# Minibinder substitutions against an HTH marR-type domain-containing protein

Target, an HTH marR-type domain-containing protein: MSKKSSAENTRWLNPDEERAWRAYRRMVVAVQAATARDLAAVGLSEPDYEVLSTLSERPDHTSTLREQAAKMRWSRSRLSRHATRMEARGLLERAPDPADGRGCFLVLTAHGLDTLKNAAPTHVASARRHFIDRLSPEDLSALERIARKLEDVEG

Starting binder: MLSEEEKARERARRLRRVQRWMDKNGFIYISPDVRVRPGPGYYVAIYRDLKKGGKLEAVEIPEEDLD

Here is the predicted structure of the unmutated complex.
Amino acid sequence: MSKKSSAENTRWLNPDEERAWRAYRRMVVAVQAATARDLAAVGLSEPDYEVLSTLSERPDHTSTLREQAAKMRWSRSRLSRHATRMEARGLLERAPDPADGRGCFLVLTAHGLDTLKNAAPTHVASARRHFIDRLSPEDLSALERIARKLEDVEG
Amino acid sequence: MLSEEEKARERARRLRRVQRWMDKNGFIYISPDVRVRPGPGYYVAIYRDLKKGGKLEAVEIPEEDLD
Repeated sequence: MSKKSSAENTRWLNPDEERAWRAYRRMVVAVQAATARDLAAVGLSEPDYEVLSTLSERPDHTSTLREQAAKMRWSRSRLSRHATRMEARGLLERAPDPADGRGCFLVLTAHGLDTLKNAAPTHVASARRHFIDRLSPEDLSALERIARKLEDVEG
Repeated sequence: MLSEEEKARERARRLRRVQRWMDKNGFIYISPDVRVRPGPGYYVAIYRDLKKGGKLEAVEIPEEDLD
């Protein structure tokens, strides 16, 4: 077996592959920064908005901490700390989960719902300005096709 | 598949059954904005206990205990 270093056994990207990889990374950074900036102007972070929107979509305006963390692909501890900050701002409340001593329900408050409703037009407009309206129908179709190929990269 | 109206009627009926159970089981000083989550073989009622400073609490109710 060869005793080559790890660098010598690496299948490096060719120039076309490297350009595509770098373009993807630049796009993600630029779009996320722009949408986050617009959302911050109405007092929310992207994670704030994600939690609020998810809760609002459920008929009872509740979710378990576990379900919400899984949706966001966050650890439960990371989401718990974020939820504590949102609770301090009156956007949601926790209720102890009687079936899970380590768990809780996240509960959307009236203030949280009003905050989401006031921010939603700004958030949609931001997504259009910085992403959607810059893309052709063909671009949107390709993006969806590519996304389906990549949905399960974690495993 | 149930329509949105049928789903809303189902949720309203469920809420009334849970509220009757709570009345019978000593949940007297609670706010009227009870939320109900279904689970496997049970419901969770999320409610505000007015004697505990209005903090949210939850109680699990076996489905067989509802009228």

All structures were modelled, and their effects on binding were predicted rather than measured.

## 1. V36A/R37K

Carrying V36A/R37K, the binder was predicted to attach less firmly. No reliable pose emerged. In the parent's first strand, Val36 grazed target Asp60, while Arg37 hydrogen-bonded to target Thr62, formed a salt bridge with Glu67 and lay against Phe105. The substitutions' effects could not be separated.

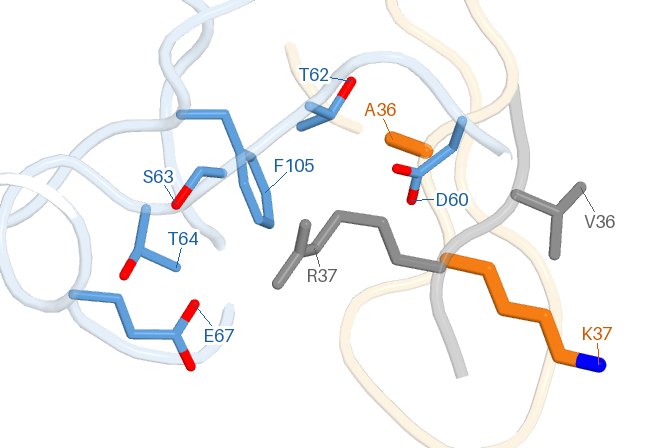
V36A/R37K near target Asp60, Thr62, Glu67 and Phe105, with old side chains gray, new ones orange and target residues blue. Here and below, any dashes link polar atoms that lie close in one sampled model; a bond that most other predictions lack is treated as absent in the text.

## 2. L56F

L56F pushed predicted binding upward, and this mutant became the parent. Like leucine, the phenylalanine in this binder loop rested on target Glu93, Ala95 and Val107, but its broad ring may have covered them better. Binder Arg35 also gained contact with target Thr62, while binder Ile46 left target Val107.

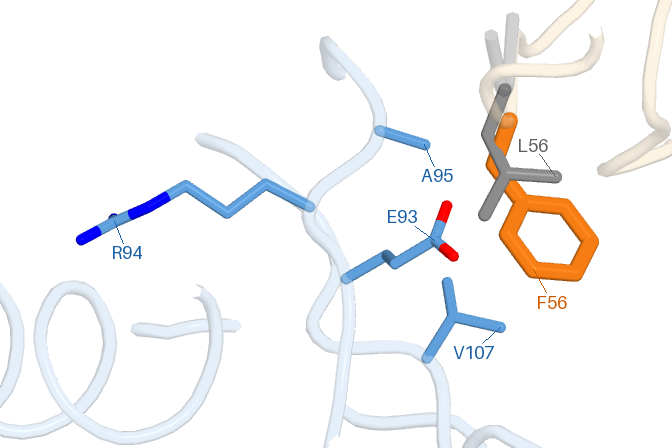
L56F beside target Glu93, Ala95 and Val107.

## 3. R37K

Introducing R37K gave looser modelled binding. Lysine kept the contacts with the target's Thr62 backbone and Phe105, but traded the Glu67 salt bridge for one with Asp60, close to the target's positive Arg58. Losing Glu67 and approaching a like charge probably outweighed the new pairing.

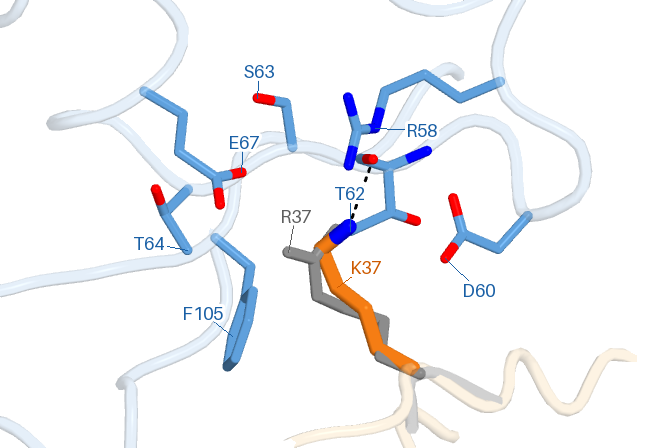
R37K among target Arg58, Asp60, Thr62, Glu67 and Phe105.

## 4. V59A

With V59A, the binder was expected to hold less firmly. Val59, in its third strand, brushed target Pro98, whereas alanine made no lasting contact. So marginal a contact hardly explained the result.

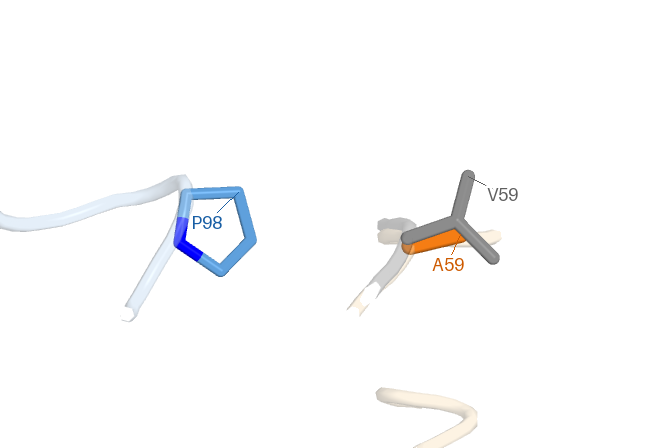
V59A near target Pro98.

## 5. V36I/R37Y

V36I/R37Y raised predicted affinity, and both substitutions were carried forward. Binder Ile36 made a backbone hydrogen bond to target Asp60, which valine had only grazed. Binder Tyr37 gave up arginine's hydrogen bonding to target Thr62, but lay against Thr64, Glu67 and Phe105 and replaced the Glu67 salt bridge with a hydrogen bond. A ring with a polar tip plausibly suited this mixed surface, although neither substitution could be credited alone.

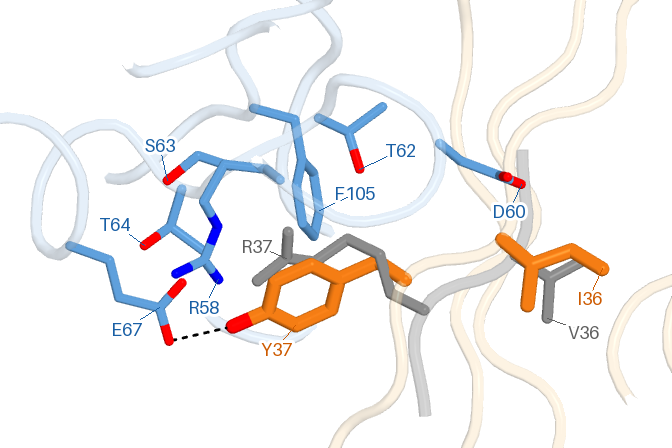
V36I/R37Y with target Asp60, Thr64, Glu67 and Phe105.

## 6. R48Y

Introducing R48Y made computed binding much looser. Arg48, in a binder loop, had formed a salt bridge with target Glu93. Neutral tyrosine found no steady partner, suggesting that this position depended on charge pairing.

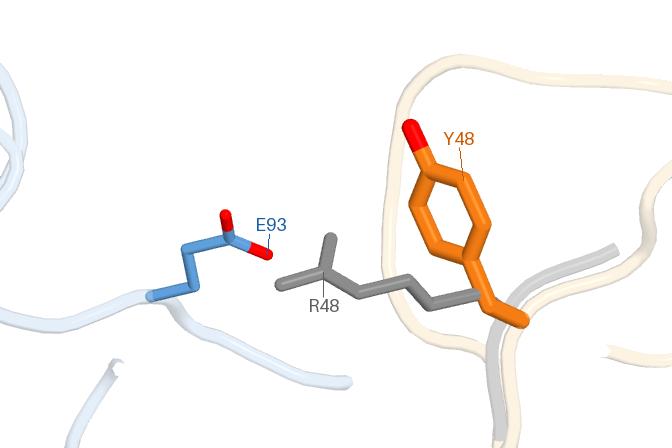
R48Y near target Glu93.

## 7. I46V/F56L

The I46V/F56L mutant was predicted to attach less firmly. In the binder's second strand, Ile46 had sat against target Thr62, Phe105 and Val107, which the shorter valine only skimmed. Binder Leu56 touched target Glu93, Arg94, Ala95 and Val107, yet leucine had already fared worse than phenylalanine here. Reduced hydrophobic bulk at either position could have contributed.

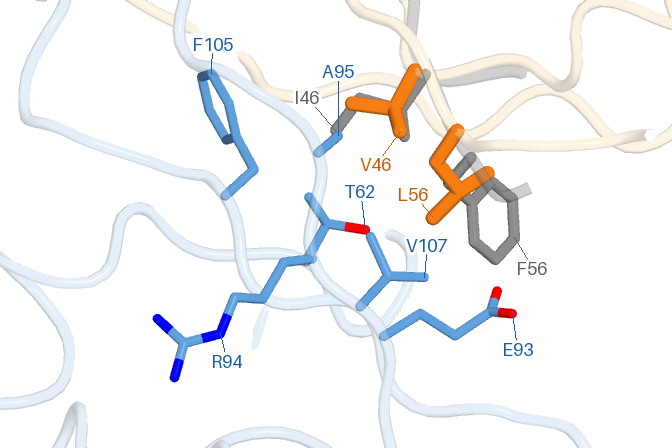
I46V/F56L against target Thr62, Glu93, Ala95, Phe105 and Val107.

## 8. F56K

F56K drove predicted binding sharply downward. The parent's ring had rested on target Glu93 and Val107, while lysine kept no stable contact, even with that acidic residue. This patch apparently favored a nonpolar surface over a flexible, charged side chain.

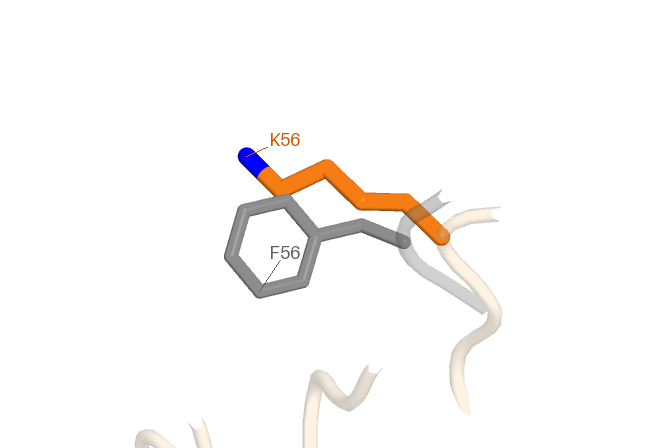
F56K, with the old binder laid onto the new pose and no target residue close enough to draw.

## 9. R11E/V34A

Introducing R11E/V34A loosened modelled binding. Arg11, in the binder's first helix, had formed a salt bridge with target Asp60, and glutamate lost it. At binder loop position 34, alanine grazed that aspartate just as valine had. Charge reversal was the likelier cause, though it was not tested alone.

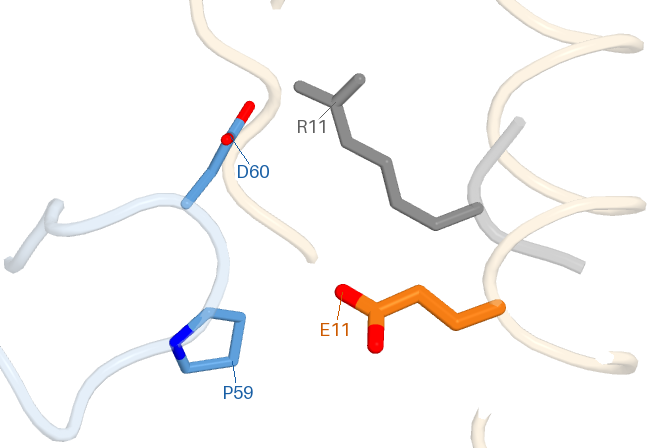
R11E near target Pro59 and Asp60.

## 10. I36Q

Carrying I36Q, the binder was expected to attach less firmly. The backbone hydrogen bond to target Asp60 survived, although binder Arg35 lost contact with target Thr62. Isoleucine's branched side chain may have supported the strand better, but the contacts left the cause unclear.

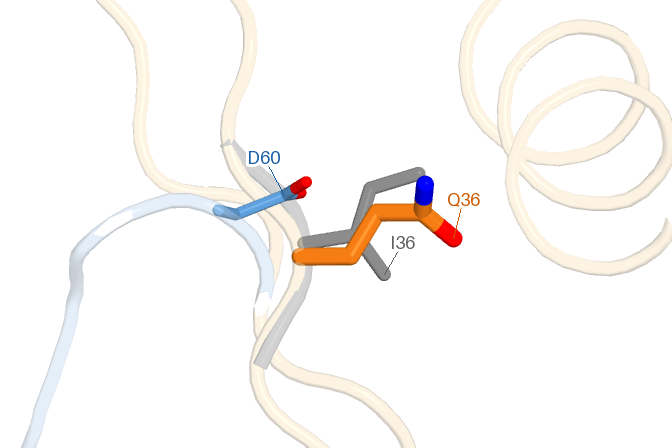
I36Q beside target Asp60.

## 11. P38I/R48Y

P38I/R48Y lowered predicted affinity steeply. The mutant had no dependable pose. Binder Pro38 had made no steady target contact, whereas binder Arg48 had paired with target Glu93. R48Y alone had already caused a large drop, so little could be learned about P38I.

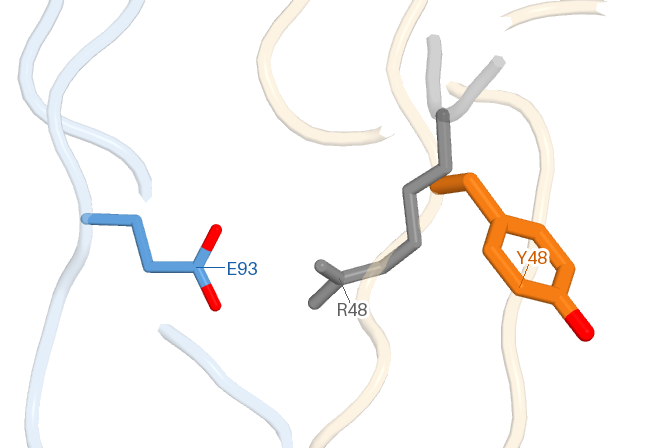
R48Y near target Glu93, with the mutant laid onto the parent's pose.

## 12. Y37G

With Y37G, computed binding became far looser. The complex could not be modelled with confidence. Glycine removed the side chain that had covered target Thr64 and Phe105 and hydrogen-bonded to Glu67, and its flexibility may also have unsettled the binder's first strand.

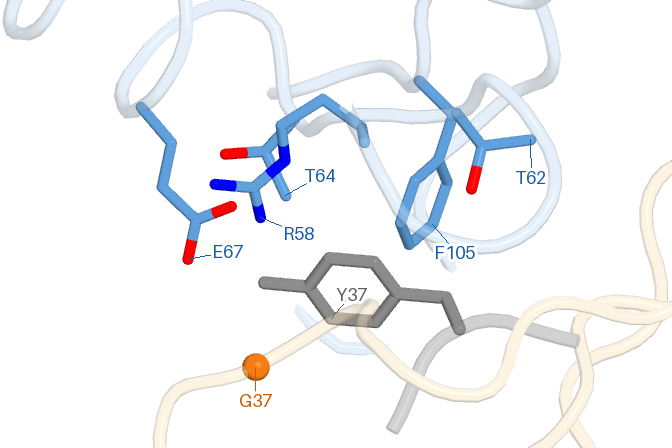
Y37G near target Thr64, Glu67 and Phe105, with the mutant laid onto the parent's pose.

## 13. R48H

The R48H mutant was predicted to hold the target less firmly. Histidine, shorter than arginine and mostly uncharged, only brushed target Glu93. New contacts elsewhere, including binder Phe56 with target Ala95, apparently did not make up for the lost salt bridge.

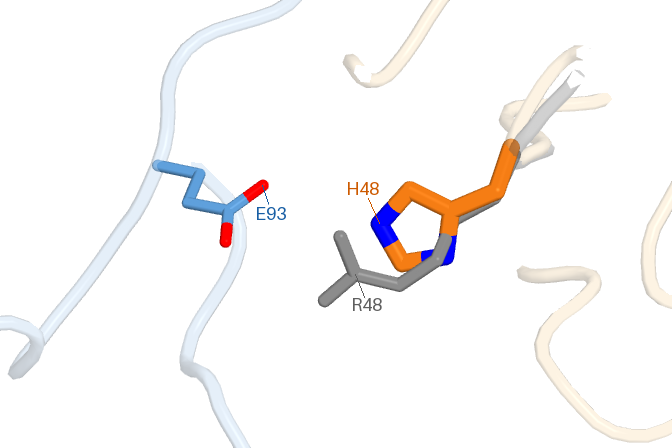
R48H near target Glu93.

## 14. I36F

I36F moved predicted binding downward. Phenylalanine kept the backbone hydrogen bond to target Asp60 and added packing against that residue, so the contacts did not explain the loss. As with glutamine, a poorer fit to the binder's own strand was possible.

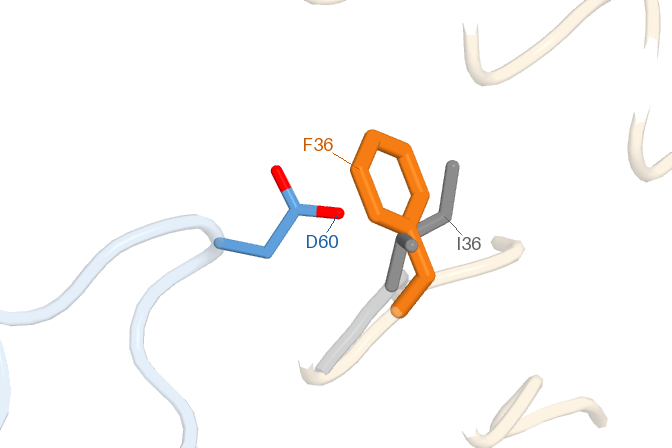
I36F beside target Asp60.

## 15. R35D/A58P

Introducing R35D/A58P gave much looser modelled binding. No credible pose was found. Arg35, in the binder's first strand, had hydrogen-bonded to the target backbone at Asp60 and Leu108, and binder Ala58 had rested on target Pro98. Aspartate could have been repelled by target Asp60, or proline could have distorted the binder's third strand.

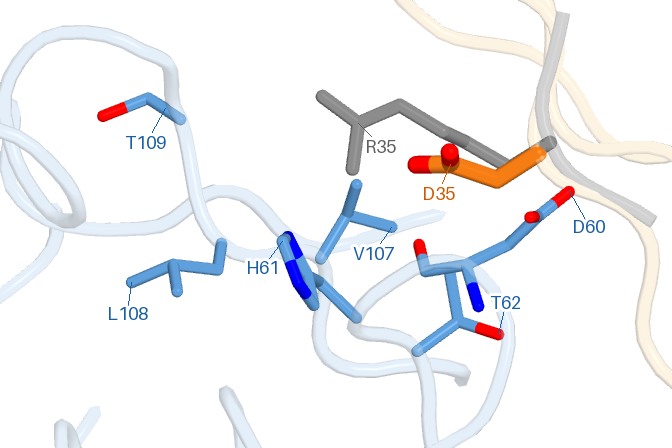
R35D near target Asp60, Thr62, Val107 and Leu108, with the mutant laid onto the parent's pose.

## 16. R35M/K55R

Carrying R35M/K55R, the binder was expected to attach far less firmly. Methionine preserved arginine's packing on target Asp60, Thr62 and Val107, but could not donate its hydrogen bonds to the target backbone. At binder loop position 55, arginine lost lysine's faint contact with target Glu93. The missing hydrogen bonds seemed the larger loss, though the substitutions were not separated.

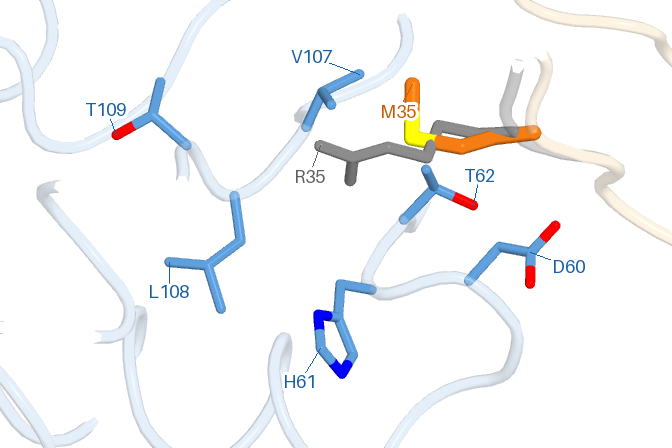
R35M with target Asp60, Thr62, Val107 and Leu108.

## 17. G39R

G39R pushed predicted binding upward, and this mutant became the parent. Gly39, in the binder's first strand, had made no steady target contact. Arginine reached a target loop and formed a salt bridge with Asp97, the probable source of the gain. Binder Phe56 also met target Ala95 and binder Glu60 met target Pro98, while binder Arg35 and Ile46 drew away from target Thr62.

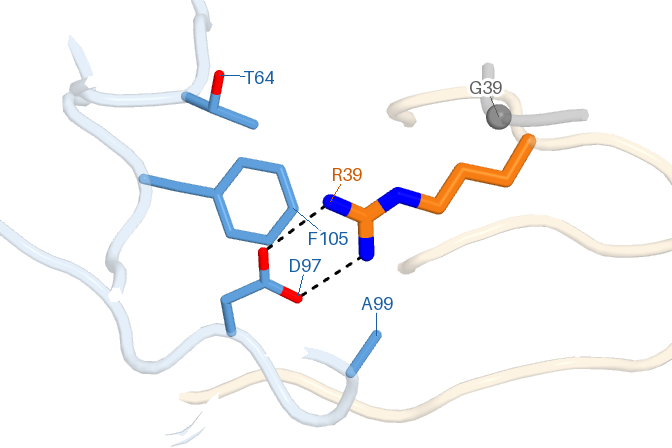
G39R with target Thr64, Asp97, Ala99 and Phe105.

## 18. R48H

Introducing R48H into the new parent loosened computed binding. Histidine again replaced the salt bridge to target Glu93 with a glancing contact, suggesting that the added pairing with target Asp97 had not made this one dispensable.

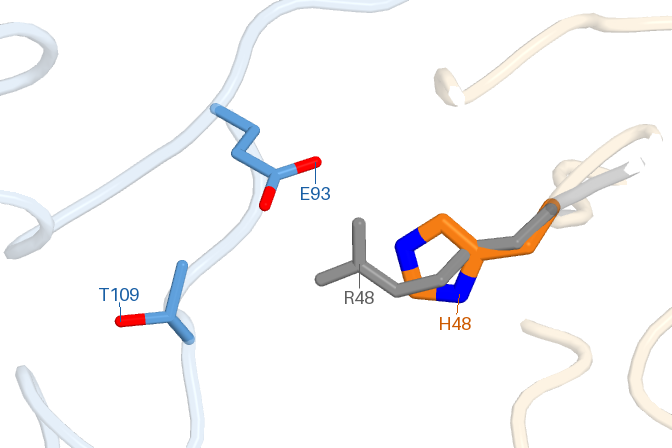
R48H near target Glu93 and Thr109.

## 19. R35H

With R35H, the binder was predicted to attach less firmly. Histidine still hydrogen-bonded to the target's Asp60 backbone and touched Val107, but lost the bond to Leu108 and the packing on Asp60. It was probably too short to span the site as arginine had.

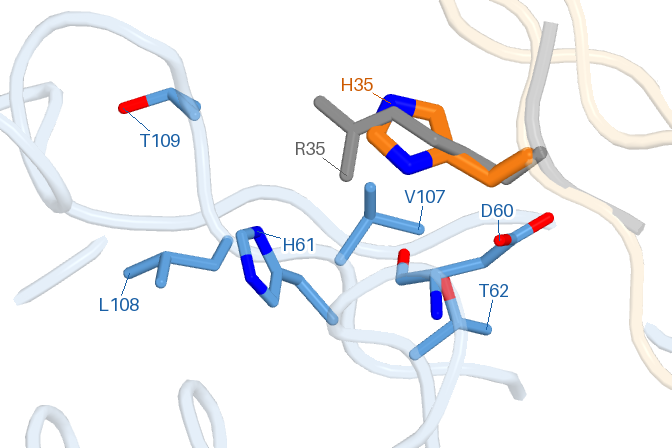
R35H among target Asp60, Val107 and Leu108.

## The final design and what the predictions favored

The best design came from mutant 17 and carried V36I/R37Y/G39R/L56F. Its interface was modelled with confidence, and its predicted binding was far stronger than that of the starting binder.

Final binder: MLSEEEKARERARRLRRVQRWMDKNGFIYISPDVRIYPRPGYYVAIYRDLKKGGKFEAVEIPEEDLD

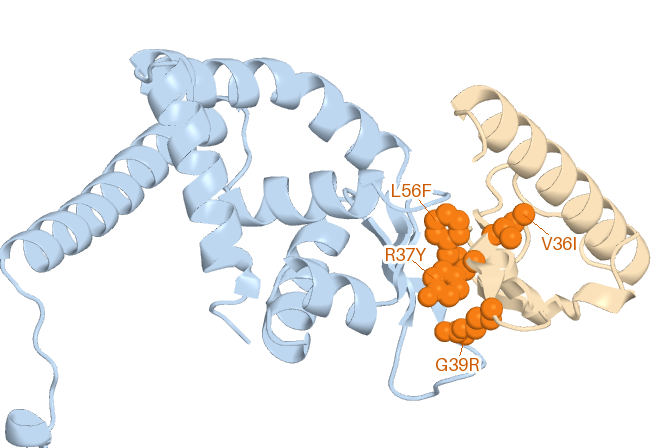
The whole final complex, with the target pale blue, the binder pale orange and the side chains that differ from the start as orange spheres.

In the binder's first strand, the predictions favored arginine at 35, whose long side chain hydrogen-bonded to the target backbone at Asp60 and Leu108. They preferred isoleucine to glutamine or phenylalanine at 36, and tyrosine at 37, with its ring on target Thr64 and Phe105 and a hydrogen bond to Glu67. Arginines at binder positions 39 and 48 paired with target Asp97 and Glu93, respectively.

The target's exposed strands suited nonpolar partners: binder Phe56 over target Ala95 and Val107, and binder Val44 and Ile46 on target Phe105. Binder Ala58 and Glu60 rested on target Pro98. The predictions argued against shortening or neutralizing binder Arg35 or Arg48, placing lysine or glycine at 37, putting lysine at 56, and trimming Val59. Less certainly, because each came with another substitution, they also disfavored shortening binder Ile46 and placing acidic side chains near target Asp60.